User: The target is Coenzyme PQQ synthesis protein D (PqqD) from Eubacteriales.

Target sequence: MIRKDLTIRYACGSYWIISTDVHLCTDASYHAPVMTNEAGYHIWNCLKKHFSIEETAETISGLYHISYENALQDTKEFILLLKQNGCMEEL

Starting binder: SLKEEFKEIAIELFGVEEEEEKEIVEEFAEFVMKEMEEVLEEMGEPSEEEIEEAISYFLPLFLQMVRILLKAFRAGIPTGGYDPELQPRVQNQ

A model of the two together, with the target as the first chain:
């Protein structure tokens, strides 16, 4: 699951995954901002709604008129990005 | 003002001379000030310590956002679109 303290915002033509929990500045677990794009924003929204990877891929495939297989790959890559940047809670 | 102080730090730190880059810095400064104001407003009447803590959090956040975008901008990589450093890449970028 995506960390509850994380928010996605639009700034300067891009989307930014940030935390506004100011107490993080005193915690070694501080998370640096992650820049993503519009497709990442839609994947994020699906994940926040607790969609499965498959449900997310179906949504992205329909939204962007791309194959399910490509949308699934994009979804998996976005989840890997989130994991690598410490954006995921338990899973 | 605090916004102008943030901007001055970023301009000096990243060697910002071009007007287009100054606009990037200005936009991120406005964005971060707005986010910080919302956080402080949720506190109601924040103490001096809480205000200093917020500044200590939001200044590095601001600088990192500027650093990330300026790096892409100076390298000629379209922001908001395809960028290998924004992996995983989404096909419709």
């Amino acid at each position: 699951m995506i960390r509850k303290d994380l928010t996605i915002r639009y700034a300067c033509g891009s989307y930014w995954i940030i935390s506004t929990d100011v107490h993080l500045c005193t915690d070694a677990s501080y998370h640096a901002p992650v820049m993503t794009n519009e497709a990442g924003y839609h994947i994020w929204n699906c994940l926040k709604k607790h969609f499965s990877i498959e449900e997310t891929a179906e949504t992205i495939s329909g939204l962007y008129h791309i194959s399910y297989e490509n949308a699934l790959q994009d979804t998996k890559e976005f989840i890997l990005l989130l994991k690598q940047n410490g954006c995921m809670e338990e899973l | 003002s605090l916004k102008e102080e943030f901007k001055e730090i970023a301009i000096e730190l990243f060697g910002v001379e071009e007007e287009e880059e100054k606009e990037i810095v200005e936009e991120f400064a406005e964005f971060v000030m707005k986010e910080m104001e919302e956080v402080l407003e949720e506190m109601g009447e924040p103490s001096e310590e809480e205000i200093e803590e917020a500044i200590s959090y939001f200044l590095p956040l601001f600088l990192q956002m500027v650093r990330i975008l300026l790096k892409a901008f100076r390298a000629g990589i379209p922001t908001g679109g395809y960028d290998p450093e924004l992996q995983p890449r989404v096909q419709n970028q």

Model: All structures and binding outcomes here are computed predictions, not measurements.

User: What does Glu27→Asp + Val32→Ala + Tyr57→His in the binder do to the strength of the complex?

Model: Nothing notable is predicted, so the starting design remains the baseline. The shorter Asp27 still touches target Cys12 but loses the hydrogen bond to its backbone. His57 keeps tyrosine's hydrogen bond to the backbone of target Ser19 while giving up target Leu24 and Tyr30. Position 32 makes no lasting contact either way.

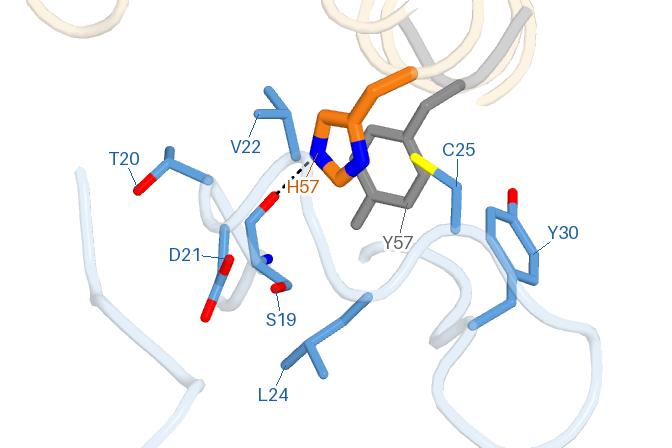
Tyr57→His near target Ser19, Val22 and Tyr30, with the old side chain gray, the new one orange and target residues blue. Each close-up shows one of several predicted models, with close polar atoms joined by dashes; only those that persist from model to model count as bonds in the text.

User: Characterise the binding outcome of Phe28→Leu + Pro60→Arg + Leu69→Tyr + Pro88→Ala.

Model: Predicted binding improves, and this variant becomes the baseline. Tyr69 keeps leucine's contacts with target Cys12 and Trp16, adds target Met35, and hydrogen-bonds to the Cys12 backbone. Arg60 reaches target Tyr30, where proline has no stable contact. These gains may outweigh Leu28 losing target Ala11 and Trp16 and Ala88 losing target Glu77, though no single replacement can take the credit.

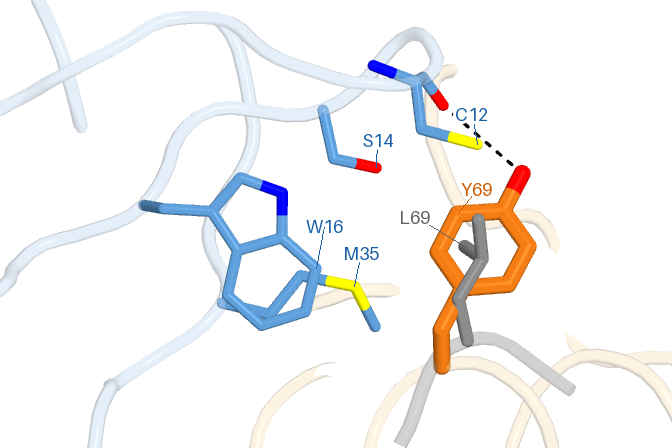
Leu69→Tyr beside target Cys12, Trp16 and Met35.

User: Give a verdict on Glu35→Asp + Arg60→Tyr + Arg89→Phe: tighter, looser, or the same?

Model: Looser, as modelled, so the baseline stays. Asp35 retains the salt bridge to target Arg9 but, being a carbon shorter, no longer lies against it. Tyr60 still meets target Tyr30, and position 89 remains unengaged. The binder shifts, losing contacts with target Thr20, Val22 and Tyr64, which new loop hydrogen bonds to target Asn37 and Asp74 apparently cannot offset.

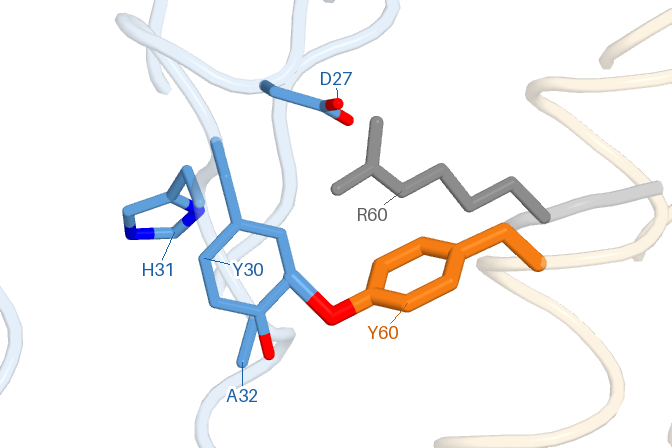
Arg60→Tyr near target Tyr30, His31 and Ala32.

User: Consider Val39→Leu + Ala54→Glu + Glu85→Arg. Does it raise, lower, or preserve binding?

Model: It is predicted to preserve binding and is not carried forward. The larger Leu39 settles against target Thr20, Val22 and Cys25, Glu54 trades target Val22 for Cys25, and Arg85 finds no lasting partner. As the binder shifts, its Tyr57 loses packing against target Ser19 and Val22, so gains and losses may cancel.

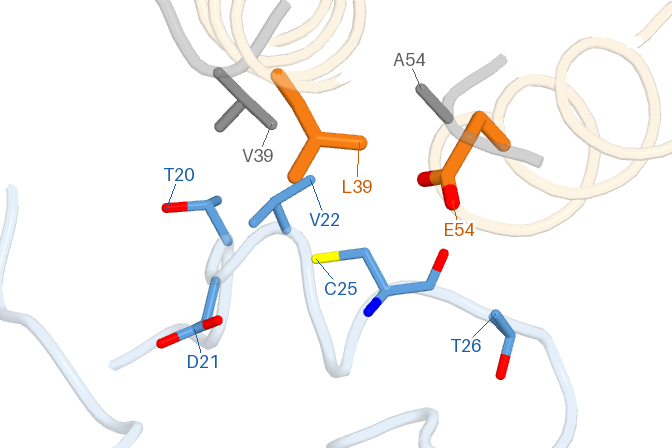
Val39→Leu + Ala54→Glu near target Thr20, Val22 and Cys25.

User: Would swapping the baseline for Glu35→Ala + Met65→Tyr + Gln91→Leu improve our hit?

Model: No, it is a large predicted setback. The variant cannot be placed reliably on the target, so its contacts are unknown. Alanine cannot form Glu35's salt bridge with target Arg9, and a rigid tyrosine may fit poorly where flexible Met65 meets target Trp16 and Pro33. Gln91 has no regular contact to lose.

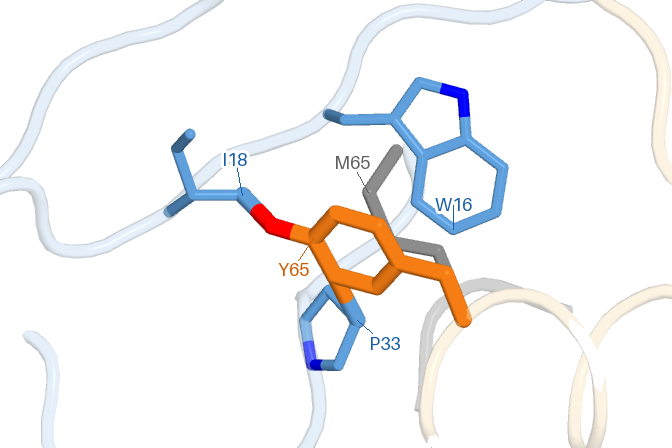
Met65→Tyr with target Trp16, Ile18 and Pro33.

User: What does Leu28→Ala + Glu53→Ile + Tyr69→Met do to the strength of the complex?

Model: It weakens the modelled complex, and the baseline stands. Met69 lacks tyrosine's hydrogen bond to target Cys12 and its contact with target Met35, while little Ala28 hardly reaches Cys12. Binder Ile24 and Glu27 also lose their packing there as the pose shifts. Ile53 gains a firmer contact with target Val22, seemingly too little to compensate.

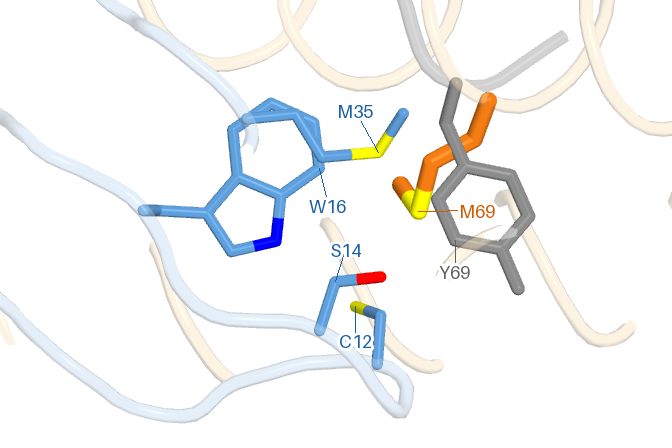
Tyr69→Met beside target Cys12, Trp16 and Met35.

User: Characterise the outcome of Glu35→Trp + Arg60→Gln + Tyr69→Trp + Asn92→Phe.

Model: Predicted binding is impaired, so none is kept. Trp35 spreads over target Thr7, Arg9 and Ile18 but cannot form the salt bridge, which passes to binder Glu38. Trp69 keeps the hydrogen bond to target Cys12 yet loses target Met35. Gln60 still meets target Tyr30, and Phe92 only brushes the target. Lost packing at target Ser19, Thr20 and Val22 may also contribute.

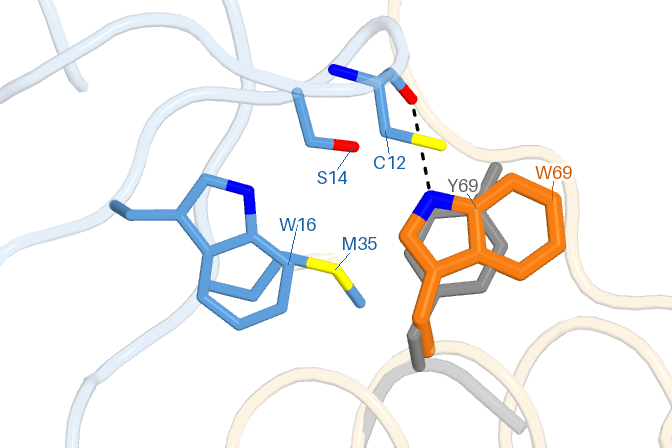
Tyr69→Trp beside target Cys12, Trp16 and Met35.

User: Is binding tighter, looser, or the same with Tyr57→Trp + Gln87→Glu + Val90→Tyr?

Model: About the same in the prediction, leaving the baseline in place. Trp57 preserves the hydrogen bond to target Ser19 and exchanges target Val22 for Tyr30, suggesting that this site accepts different rings that can donate a hydrogen bond. Neither loop replacement engages the target consistently.

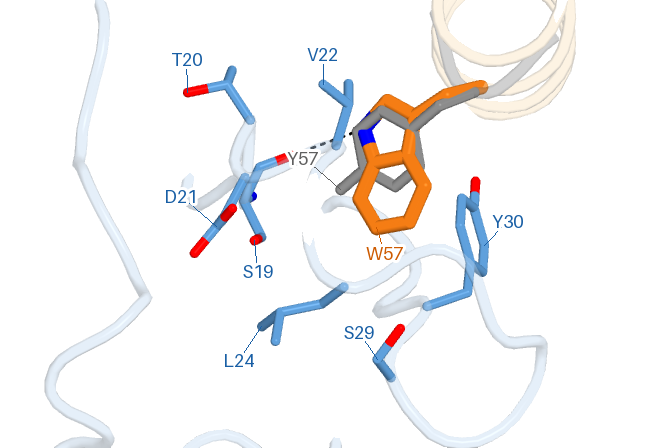
Tyr57→Trp near target Ser19, Val22 and Tyr30.

User: Consider Tyr57→Ala + Met65→Glu + Gln87→Met + Arg89→Lys. Does it raise, lower, or preserve binding?

Model: It sharply lowers predicted binding and is dropped. No dependable pose emerges, so any explanation rests on the old contacts. Ala57 removes the side chain that bonds to target Ser19, and Glu65 would put a charge against the nonpolar rings of target Trp16 and Pro33. The two loop positions have little contact to begin with.

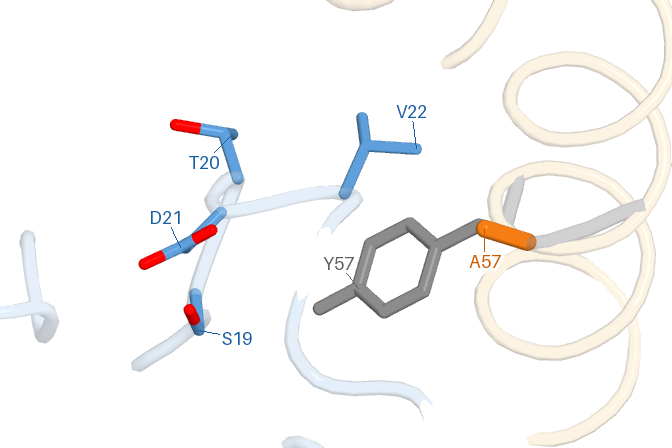
Tyr57→Ala near target Ser19 and Val22, with the variant laid onto the earlier design's pose.

User: Would swapping the baseline for Gln87→His + Ala88→Val + Arg89→Gln improve our hit?

Model: Yes, an improvement is predicted, and this becomes the baseline. In a shifted pose, Val88 rests against target Phe78, whereas alanine only grazes target Ile66 and Asp74. His87 and Gln89 lightly touch target Asn37 and Met35, respectively, and binder Pro84 leaves target Tyr64. A branched nonpolar side chain meeting an aromatic ring is a plausible gain, although its effect is not isolated.

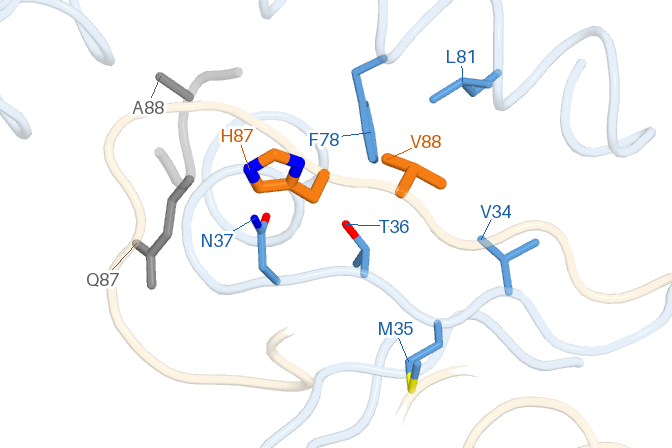
Ala88→Val + Gln87→His near target Asn37 and Phe78, with the old binder laid onto the new pose.

User: What does Ile24→Asp + Glu27→Gly + Glu35→Phe + Glu85→Ile do to the strength of the complex?

Model: It is expected to weaken it, so the baseline holds. Asp24 and Gly27 scarcely reach target Cys12, whose backbone loses its hydrogen bonds from binder positions 27 and 69. Phe35 covers target Arg9, Ile18 and Thr20, leaving the salt bridge to binder Glu38, and Ile85 just skims target Leu81. The losses around target Cys12 are a likely cause.

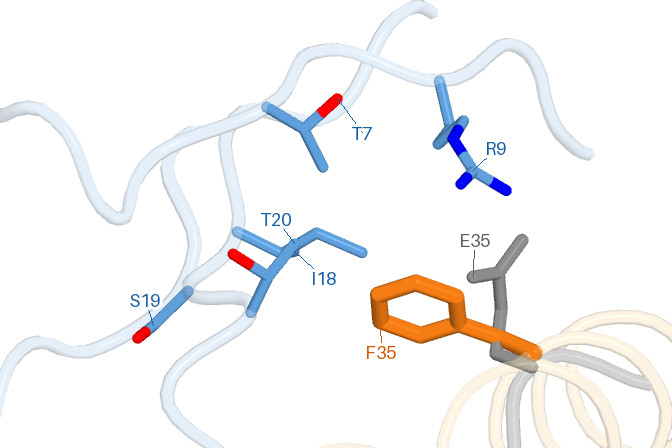
Glu35→Phe near target Arg9, Ile18 and Thr20.

User: Characterise the outcome of Leu28→Val + Phe31→Met + Arg60→Gln + Asn92→Leu.

Model: Computed binding is severely impaired, and the variant is set aside. The shorter Val28 nearly loses target Cys12, and Met31 keeps target Arg9 and Ile18 but misses target Ala11, which the phenyl ring covers. Gln60 retains target Tyr30, while Leu92 loses only faint contacts. These modest changes do not fully explain so large a drop.

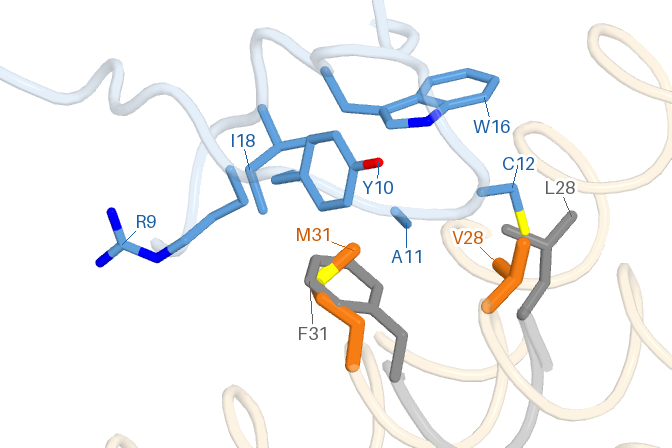
Phe31→Met + Leu28→Val near target Arg9, Ala11, Cys12 and Ile18.

User: Give a verdict on Met65→Phe + Ile68→Tyr + Ala72→Asn + Gln89→Phe: tighter, looser, or the same?

Model: Much looser by prediction, so the baseline stays. Phe65 adds target Ile18 to methionine's contacts, but binder Phe31 loses that same residue, and binder Ile24 loses target Cys12. The ring may be crowding its neighbours. Tyr68 gives up target Met35, which Asn72 now meets, and Phe89 only brushes target Phe78.

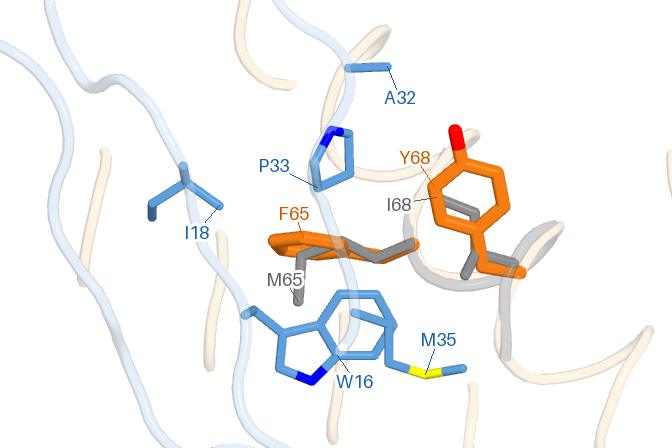
Ile68→Tyr + Met65→Phe near target Trp16, Ile18, Pro33 and Met35.

User: Does Tyr57→His + Pro84→Ser + Leu86→Phe raise, lower, or preserve binding?

Model: It preserves modelled binding, without displacing the baseline. His57 again keeps the hydrogen bond to target Ser19 and touches target Val22 and Cys25, which may be enough without target Tyr30. Phe86 contacts target Asp74 in place of Phe78, and position 84 stays unengaged.

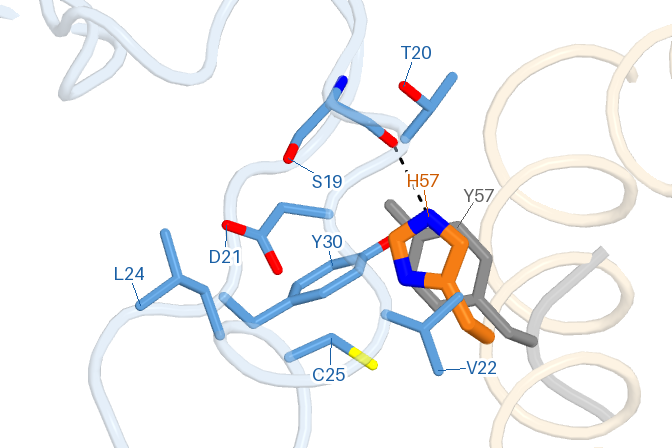
Tyr57→His near target Ser19, Val22, Cys25 and Tyr30.

User: Would swapping the baseline for Arg60→Leu + Met65→Phe + Glu85→Arg improve our hit?

Model: No, the prediction is a major setback. Leu60 loses target Tyr30, and Arg85 adds no stable contact. Phe65 again reaches target Ile18 while binder Phe31 loses it and binder Ile24 leaves target Cys12. Seeing this with different accompanying replacements supports the crowding explanation.

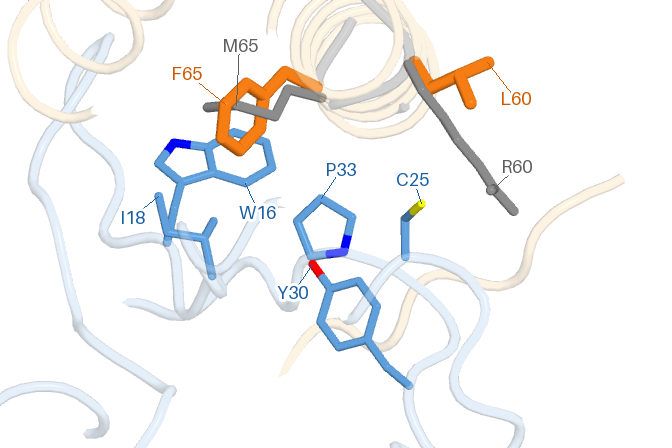
Met65→Phe + Arg60→Leu near target Trp16, Ile18, Tyr30 and Pro33.

User: What does Leu28→Met + Met65→Phe + Tyr82→Lys + Asp83→Ser do to the strength of the complex?

Model: It greatly weakens the predicted complex and is not kept. Met28 gains target Trp16, Lys82 trades target Tyr64 for Glu38, and Ser83 loses a faint touch on target Asn37. With Phe65 against target Ile18, both Phe31 and Leu61 of the binder lose that residue, and binder Ile24 again leaves target Cys12. The ring seems to cost more packing than it adds, though it is never tried alone.

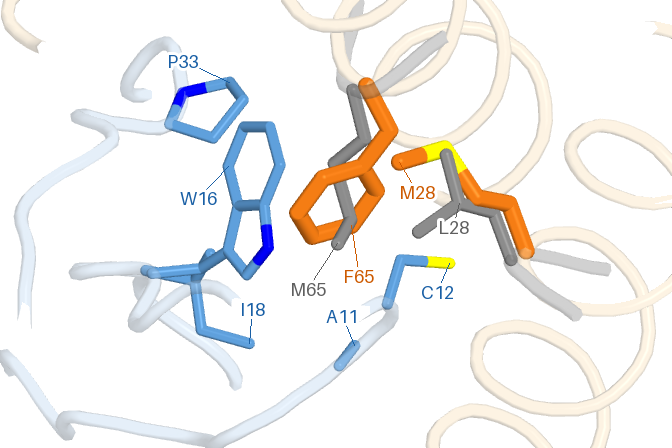
Met65→Phe + Leu28→Met near target Cys12, Trp16, Ile18 and Pro33.

User: Which design is best overall, and what does this target want from a binder?

Model: The best predicted design differs from the start by Phe28→Leu + Pro60→Arg + Leu69→Tyr + Gln87→His + Pro88→Val + Arg89→Gln.

Final sequence: SLKEEFKEIAIELFGVEEEEEKEIVEELAEFVMKEMEEVLEEMGEPSEEEIEEAISYFLRLFLQMVRIYLKAFRAGIPTGGYDPELHVQVQNQ

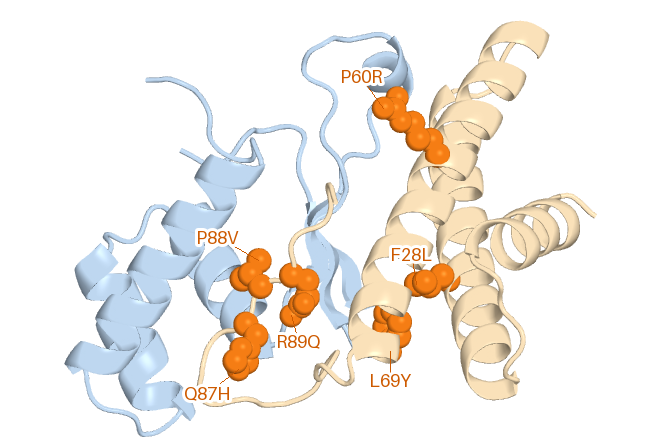
The whole final complex, with the target pale blue, the binder pale orange and side chains that differ from the start as orange spheres.

The predictions favor a nonpolar core in which binder Phe31, Leu61, Met65 and Ile68 cover target Ala11, Trp16, Ile18, Pro33 and Met35. Position 65 appears to need a slim, flexible side chain, since every variant with a ring or charge there fares far worse.

Around that core, they favor hydrogen bonds to the target backbone: Glu27 and Tyr69 to target Cys12, supported by nonpolar Ile24 and Leu28, and tyrosine, histidine or tryptophan at 57 to target Ser19. Binder Glu35 pairs with target Arg9, Arg60 lies against target Tyr30, and the loop's Val88 meets target Phe78.

Because replacements always come in groups, these preferences are inferences. The predictions argue against replacing Glu35 or Arg60, shrinking position 28 below leucine, and adding bulk that displaces neighbouring contacts.